Client: What is the target, and where is its site?

Consultant: It is a C2 domain-containing protein from Kalanchoe fedtschenkoi, possibly just one domain of it. The site spans an exposed strand, the loop and short helix before it, and part of the C-terminal tail. All structures and binding outcomes here are computed, not measured.

Client: The target sequence is: MSSSKILEVTLISCEGLTISRKKSLKRNARGVIRVPPSMEVFSTNLDKEGGAHPRWNEKFTMEMPPRAAGFDVEVCDGFGKVIGAARVPATDFSSGVLPDGHLNFLSYRLRERSGKFNGVVNVSVRVVKRKEEEGNGFGCGYVVGVPSRVVTGFPVFSGTN

The starting minibinder, with 81 residues, is: MKINVPYEVKEITIEIDGEKVEAFLLKFESKSGALMETLAAKGEDIEKLSKMMGEGVSFLEFENIEEVEEYAEKILREYVL

Predicted structure:
């Protein structure tokens, strides 16, 4: 009945990651995306340069199963321990008021297993096409080279939500 | 009935790899608590902005900030309310 969607998700960066009381993450952050109930996992390379403020700018093309409520982002240290996680609900990037292909920039506060906030993750999401209606839409206006960088100069959300 | 939620609309200049483009920024907190930032193209700059932002990326286009404010109501009703 409902169709799946194809998403382009860019896991851009994080800010303010800590690994213990007032101890910042030093290196080797990795981002991970999961789309329950699918078993697929998407992982970035390790960020060796950004410390507590990793920057990946890695893009993933993924199929979102029908009726999936959204996807999850986890951030791990270099040993694979999850430092924080966030849910990206479908309602934040899938609506009728913006055309398919529109790029949504979203920032979420990460949560530790305890529920305590730890840092912020920045992503972009666009709905590339619906599986049943590809090639007929006008939403993908033009083919241009894709820079690895997202727009500079945007403020990073670092406050409380 | 008017919408009474916090949001910000402003005109900004975006610089990518030394190139400058004008755009409109709509900023708000979604129902889920996410900070959302949405770009719209200003006039003729839509193709330049699209080229800078990536293959197949689409933008709404407006002439001035008043048009963005009028459209923001639709966006806010969808994402916040």
């Amino acid at each position: 009945m409902s169709s799946s969607k194809i998403l382009e998700v860019t896991l851009i960066s994080c800010e303010g990651l800590t690994i213990s009381r007032k101890k910042s993450l030093k290196r080797n952050a990795r981002g991970v995306i999961r789309v329950p109930p699918s078993m697929e996992v998407f992982s970035t390379n390790l960020d060796k340069e950004g410390g507590a403020h990793p920057r990946w700018n890695e893009k993933f093309t993924m199929e979102m199963p029908p009726r999936a409520a959204g996807f999850d982002v986890e951030v791990c240290d270099g040993f694979g321990k999850v430092i924080g996680a966030a849910r990206v609900p479908a309602t934040d990037f899938s609506s009728g008021v913006l055309p398919d292909g529109h790029l949504n920039f979203l920032s979420y506060r990460l949560r530790e297993r305890s529920g305590k906030f730890n840092g912020v993750v920045n992503v972009s999401v666009r709905v590339v096409k619906r599986k049943e209606e590809e090639g007929n839409g006008f939403g993908c206006g033009y083919v241009v080279g894709v820079p690895s960088r997202v727009v500079t100069g945007f403020p990073v959300f670092s406050g409380t939500n | 009935m008017k919408i009474n939620v916090p949001y910000e609309v402003k005109e900004i200049t975006i610089e990518i790899d030394g190139e400058k483009v004008e755009a409109f920024l709509l900023k708000f907190e979604s129902k889920s608590g996410a900070l959302m930032e949405t770009l719209a193209a200003k006039g003729e700059d839509i193709e330049k902005l699209s080229k800078m932002m990536g293959e197949g990326v689409s933008f709404l286009e407006f002439e001035n900030i008043e048009e963005v404010e009028e459209y923001a109501e639709k966006i806010l009703r969808e994402y916040v309310l």

How do they meet?

Consultant: The binder's third strand pairs with target Phe105 and Ser107, while its last helix lies against target Asp92, Ser95, Val97 and Leu98. Every replacement is in the binder, and each round is compared with the best design so far.

Client: What does Ile12Val do?

Consultant: Ile12, in the first strand, rests against target Phe154. Predicted affinity is essentially unchanged. The shorter valine loses that contact, which therefore seems dispensable. The starting design stays.

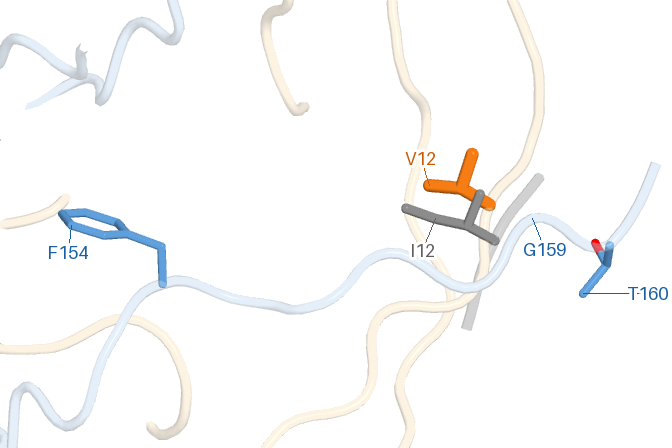
Ile12Val near target Phe154, with the old side chain gray, the new orange and target residues blue. The close-ups each come from a single predicted structure, whose polar contacts are dashed; the description keeps to bonds found in a majority of the models.

Client: And Glu15Ser+Ser32Leu?

Consultant: Glu15 grazes target Thr152, while loop residue Ser32 touches target Pro89 and hydrogen-bonds to Asp92. The pair is far less likely to bind, by the model, and has no reliable placement. Leucine cannot make that hydrogen bond, though either replacement could be responsible.

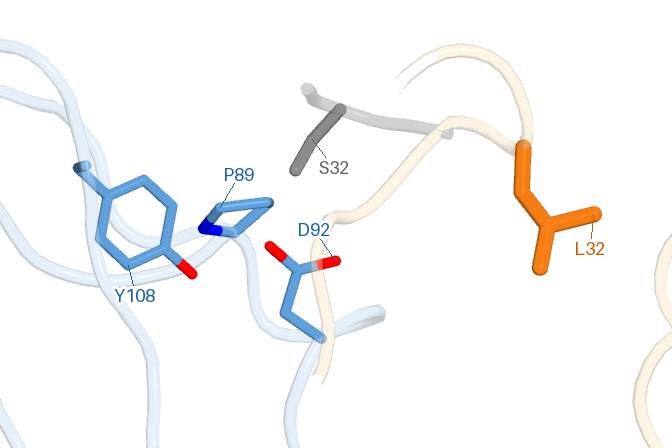
Ser32Leu on the earlier pose, near target Pro89, Asp92 and Tyr108.

Client: What about Leu25Gln+Ser32Ala?

Consultant: Leu25, in the second strand, has no lasting target contact; Ser32 bonds to target Asp92. Predicted affinity decreases sharply, with no dependable pose. Alanine is small, so the missing hydroxyl is a likelier cause than crowding, but Gln25 might also disturb the fold.

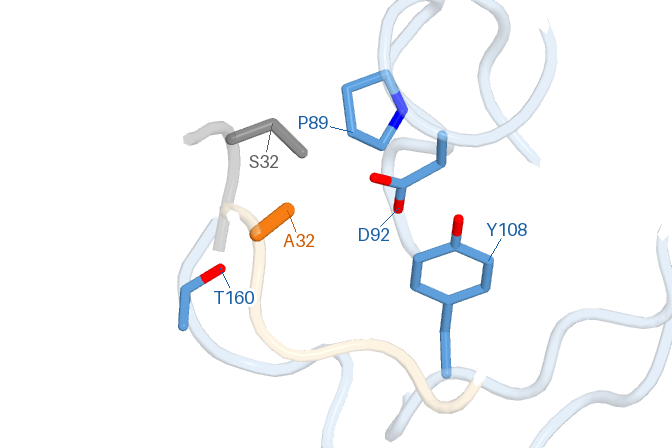
Ser32Ala near target Pro89, Asp92 and Tyr108.

Client: How does Ser58Asp+Tyr79Phe fare?

Consultant: Ser58 hydrogen-bonds to the target loop from Asp100 to His102. Tyr79, in the last helix, touches target Asp92, Ser95 and Leu98 and hydrogen-bonds to Ser95. The pair is predicted to bind much more tightly and becomes the best design so far. In a shifted pose, Asp58 keeps the backbone bond to target Gly101 and forms a salt bridge with Lys129, while Phe79 gives up the hydrogen bond but also reaches target Val97. Charge pairing and nonpolar packing may both help.

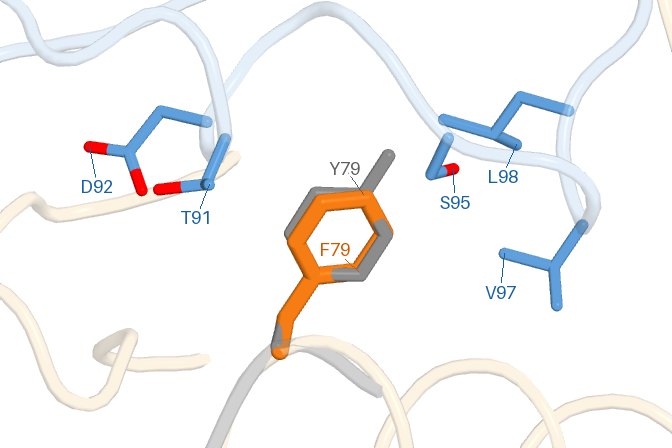
Tyr79Phe near target Asp92, Ser95, Val97 and Leu98, with the old binder laid onto the new pose.

Client: What happens with Ile16Asn+Gly56Glu?

Consultant: Ile16 now has no stable target contact, and the backbone of Gly56 hydrogen-bonds to target Arg126. Predicted affinity holds about level, so neither is kept. Asn16 makes no lasting contact. Glu56 retains the bond and lies against target Arg126 and Glu132, but repulsion from target Glu8 may offset any gain.

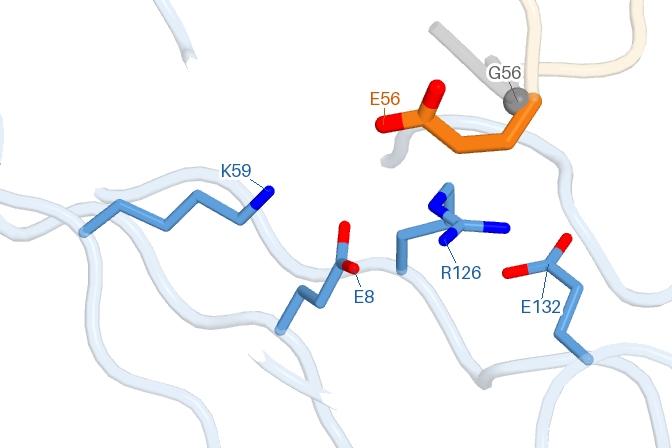
Gly56Glu near target Glu8, Arg126 and Glu132, with the old binder laid onto the new pose.

Client: And Leu39Val?

Consultant: Leu39, in the third strand, brushes target His102. The replacement is computed to be unfavorable. The pose moves, and valine only skims target His102, Phe105 and Val146; leucine's longer reach may fit better.

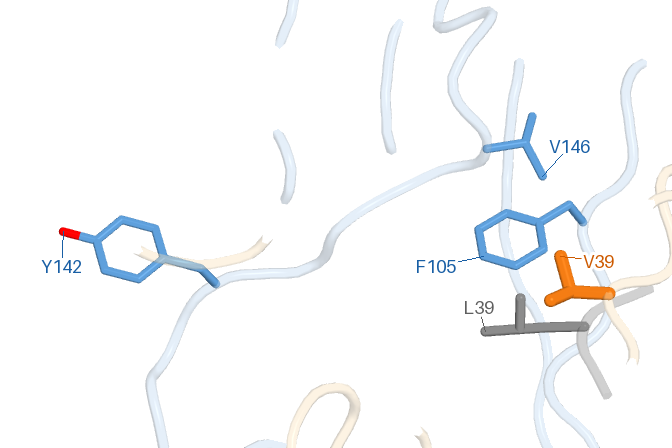
Leu39Val near target Phe105, Tyr142 and Val146.

Client: What of Glu55Pro?

Consultant: Glu55, in a loop, lightly touches target Arg126 and Glu132. The variant is about as likely to bind, by the model, and is not kept. Proline just grazes Arg126 in a shifted pose, suggesting this side chain contributes little.

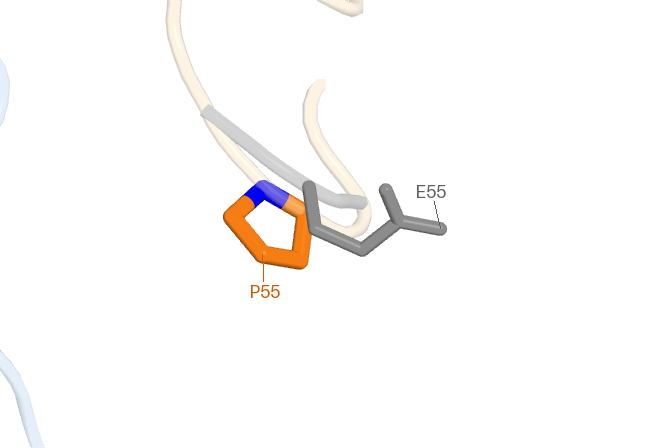
Glu55Pro, with the old binder laid onto the new pose and no target residue close enough to draw.

Client: How about Glu37Thr+Gly54Phe?

Consultant: Glu37 pairs through its backbone with target Phe105; Gly54 has no regular target contact. Predicted affinity decreases steeply, and the placement is uncertain. Threonine usually suits strands, so a bulky ring replacing flexible glycine is a plausible, unproven cause.

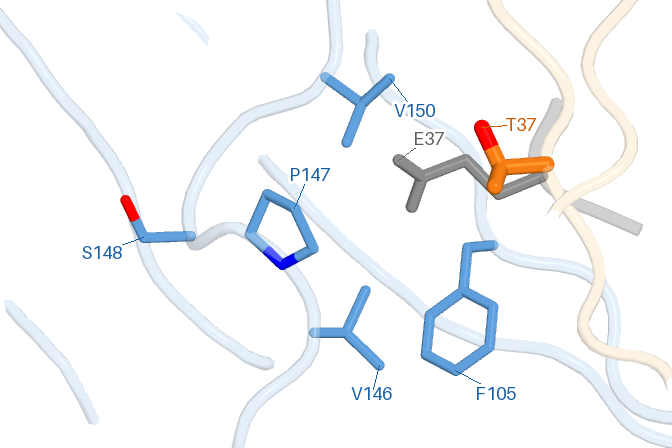
Glu37Thr near target Phe105, Val146 and Pro147.

Client: And Ile16Lys?

Consultant: Ile16 makes no persistent contact with the target. This variant is predicted to bind more weakly. The pose shifts, but lysine makes none either, and since asparagine was tolerated alongside Gly56Glu, the contacts leave the loss unexplained.

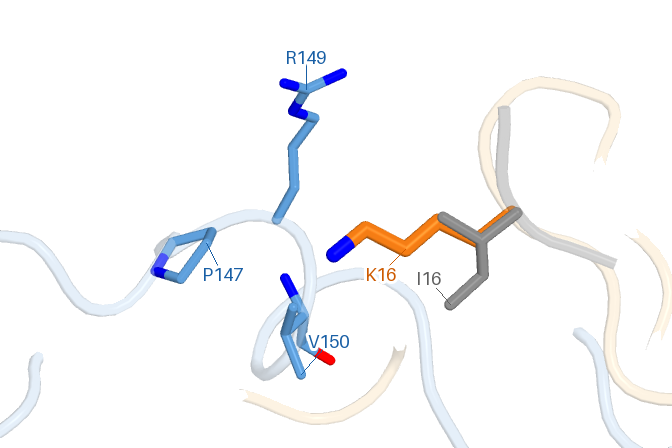
Ile16Lys near target Pro147, Arg149 and Val150, with the old binder laid onto the new pose.

Client: What does Ser32Tyr+Met52Tyr do?

Consultant: Ser32 still hydrogen-bonds to target Asp92, while Met52 has no consistent target contact. The pair is computed to be strongly unfavorable, without a trustworthy pose. Small and large substitutes for Ser32 have now fared alike, pointing to its short polar side chain, though each came with another replacement.

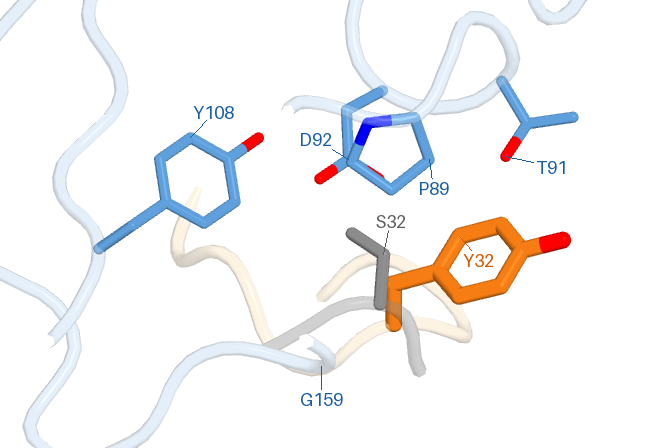
Ser32Tyr near target Pro89, Asp92 and Tyr108.

Client: What about Glu8Leu+Leu60Phe?

Consultant: Binder Glu8 has no lasting target contact, and loop residue Leu60 rests against target Pro99. Predicted affinity decreases greatly. Leu8 gains nothing. Phe60 adds packing and a backbone bond with target His102, but the pose shifts, and binder Tyr71 and Glu78 lose their hold around target Ser95 and Val97. The larger ring may displace the last helix.

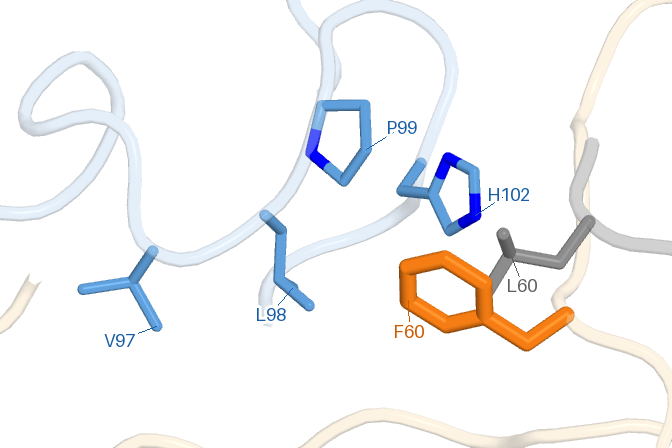
Leu60Phe near target Val97, Leu98, Pro99 and His102.

Client: And Phe59Val?

Consultant: Phe59 only brushes target Pro99 and His102. The variant is much less likely to bind, by the model. Valine skims His102 alone. Despite new contacts along the third strand, binder Glu78 leaves target Ser95 and Val97, and Phe79 leaves Asp92. Perhaps the ring at 59 supports the binder's shape.

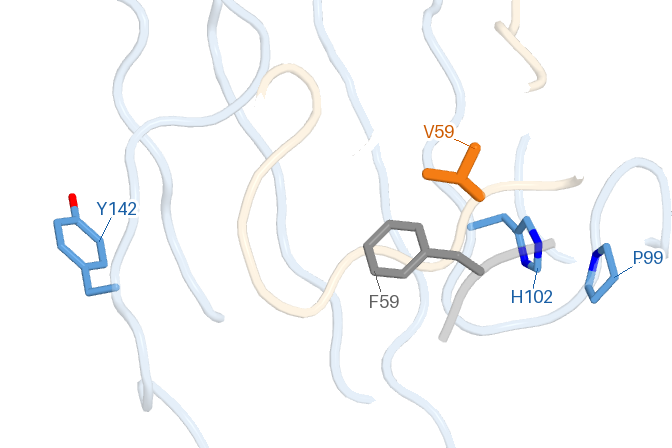
Phe59Val near target Pro99, His102 and Tyr142.

Client: How does Thr38Val fare?

Consultant: Thr38, in the third strand, grazes target Leu98 and His102. Predicted affinity increases, making this the best design so far. Valine touches the same residues lightly, while binder Leu60 gains target Leu98, Glu37 gains Val151, and the Gly56 backbone bonds to Lys129. Swapping a hydroxyl for a methyl keeps the shape and probably suits the nonpolar Leu98.

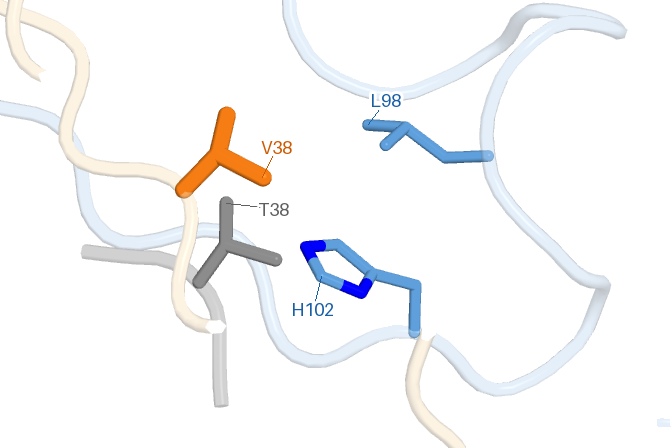
Thr38Val near target Leu98 and His102.

Client: What happens with Asp58Ala?

Consultant: Asp58 shares a backbone bond with target Gly101, though its salt bridge is not evident in the current design. The variant is predicted to bind more weakly. Alanine keeps the bond and adds contacts with target Pro99, His102 and Tyr142, but the shifted binder loses contacts with target Val151, Phe154 and Phe157. Aspartate may help hold a pose that reaches this tail.

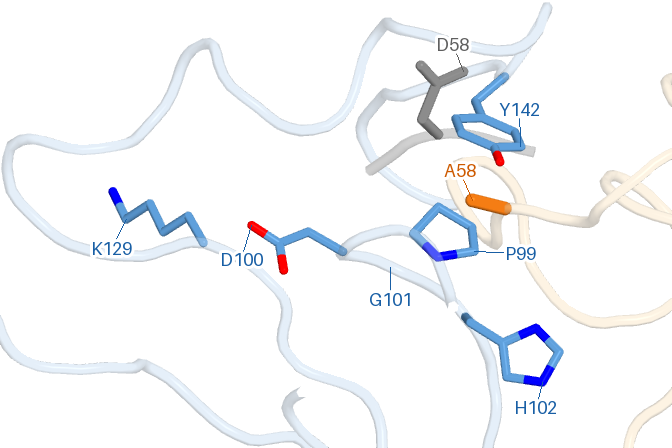
Asp58Ala near target Pro99, Gly101, His102 and Lys129.

Client: And Glu37Ala+Gly56Leu?

Consultant: Glu37 pairs with target Phe105 and touches Val151; the Gly56 backbone bonds to target Arg126 and Lys129. The pair is computed to be highly unfavorable. Ala37 stays paired but trades Val151 for Val156, and Leu56 loses Lys129. Contacts with the target's tail rearrange, which may contribute. Glutamate was tolerated at 56, so glycine itself seems not to be essential.

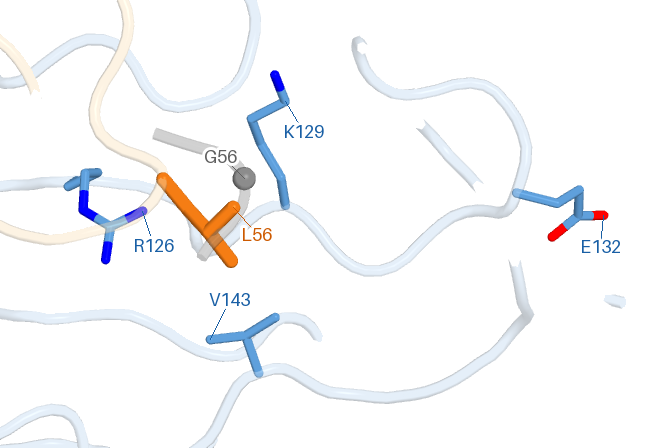
Gly56Leu near target Arg126, Lys129 and Glu132.

Client: What of Leu35Ser?

Consultant: Leu35 pairs with target Ser107 and lies against Phe154. The variant is less likely to bind, by the model. Serine preserves the backbone bond but loses Phe154, and contacts with target Val151, Phe157 and Lys129 also go. A sizable nonpolar side chain here probably steadies the target's tail.

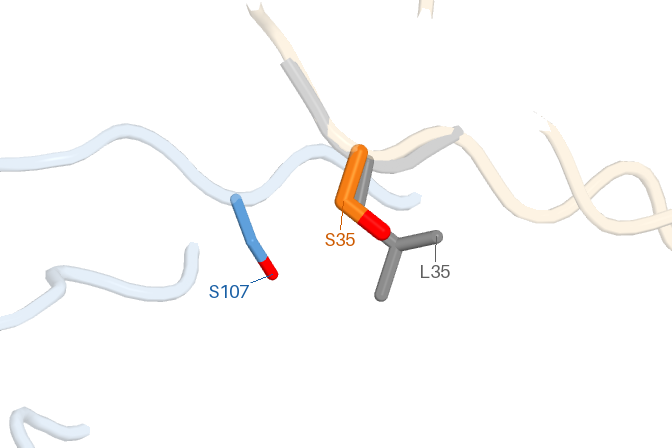
Leu35Ser near target Ser107, with the old binder laid onto the new pose.

Client: How about Glu8Asp+Ser30Glu?

Consultant: Binder Glu8 skims target Val156 and Ser158, and Ser30 skims target Asp92. Predicted affinity decreases sharply, leaving no credible pose. Glu30 could be repelled by Asp92, though the two effects cannot be separated.

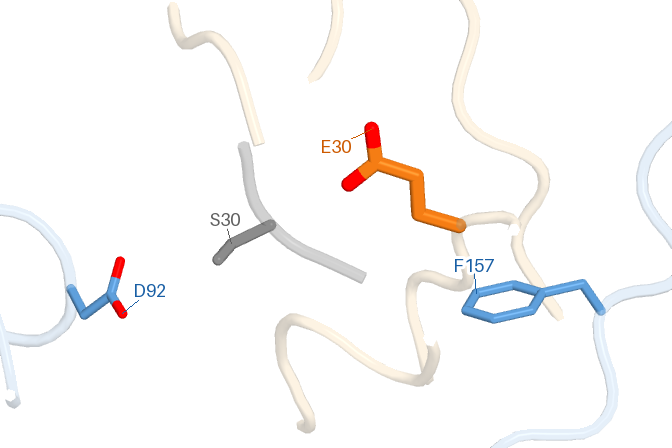
Ser30Glu on the earlier pose, near target Asp92 and Phe157.

Client: And Glu29Trp+Leu35Val?

Consultant: Glu29 forms a salt bridge with target Arg109 and touches Phe157; Leu35 meets target Ser107 and Phe154. The pair is predicted to bind far more weakly, with no settled placement. Tryptophan cannot form the salt bridge and valine may fall short of Phe154, so either could matter.

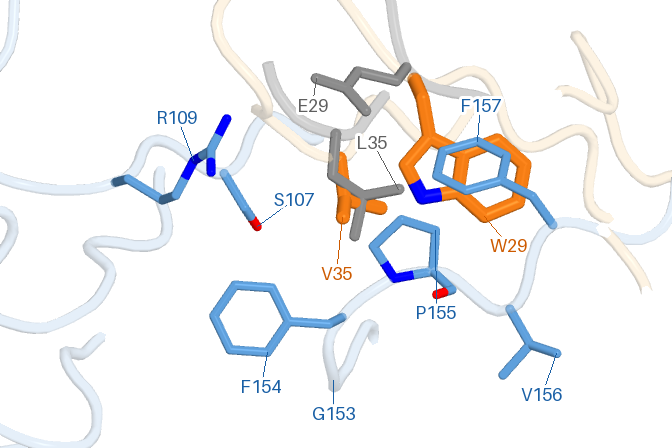
Glu29Trp+Leu35Val on the earlier pose, near target Ser107, Arg109, Phe154 and Phe157.

Client: Which design is best overall?

Consultant: The one carrying Thr38Val+Ser58Asp+Tyr79Phe. It is predicted to bind much more tightly than the start, with a confidently modelled interface. Its sequence is: MKINVPYEVKEITIEIDGEKVEAFLLKFESKSGALMEVLAAKGEDIEKLSKMMGEGVDFLEFENIEEVEEYAEKILREFVL

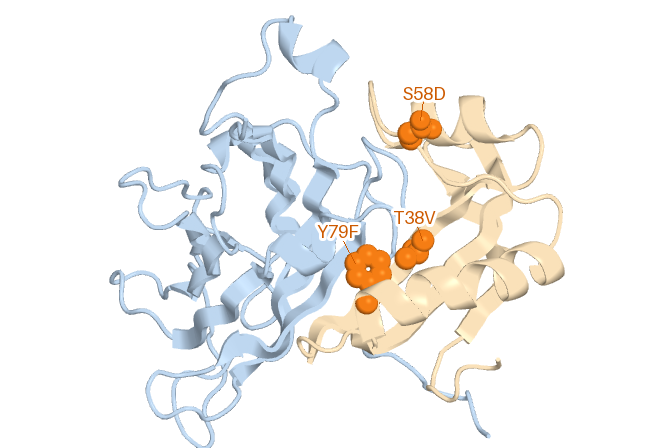
The final complex, with the target pale blue, the binder pale orange and the changed side chains as orange spheres.

Client: So what does this target want from a binder?

Consultant: The predictions favor backbone pairing from binder positions 35 and 37 to target Ser107 and Phe105, with nonpolar side chains along that strand: Leu35 against target Phe154, Val38 near Leu98, and Leu39 against Phe105. They favor Asp58 beside target Gly101, with Phe79 and neighboring Glu78 seated around target Ser95 and Val97, and Phe59 retained. Ser32 facing target Asp92, Glu29 facing Arg109 and leucine at 60 also look worth keeping, though they were only replaced in pairs.

The predictions argue against shrinking binder residues 35, 39, 58 or 59, against lysine at 16, and more tentatively against an acid at 30. Added local contacts can accompany weaker predicted binding when the last helix or the target's tail loses its partners.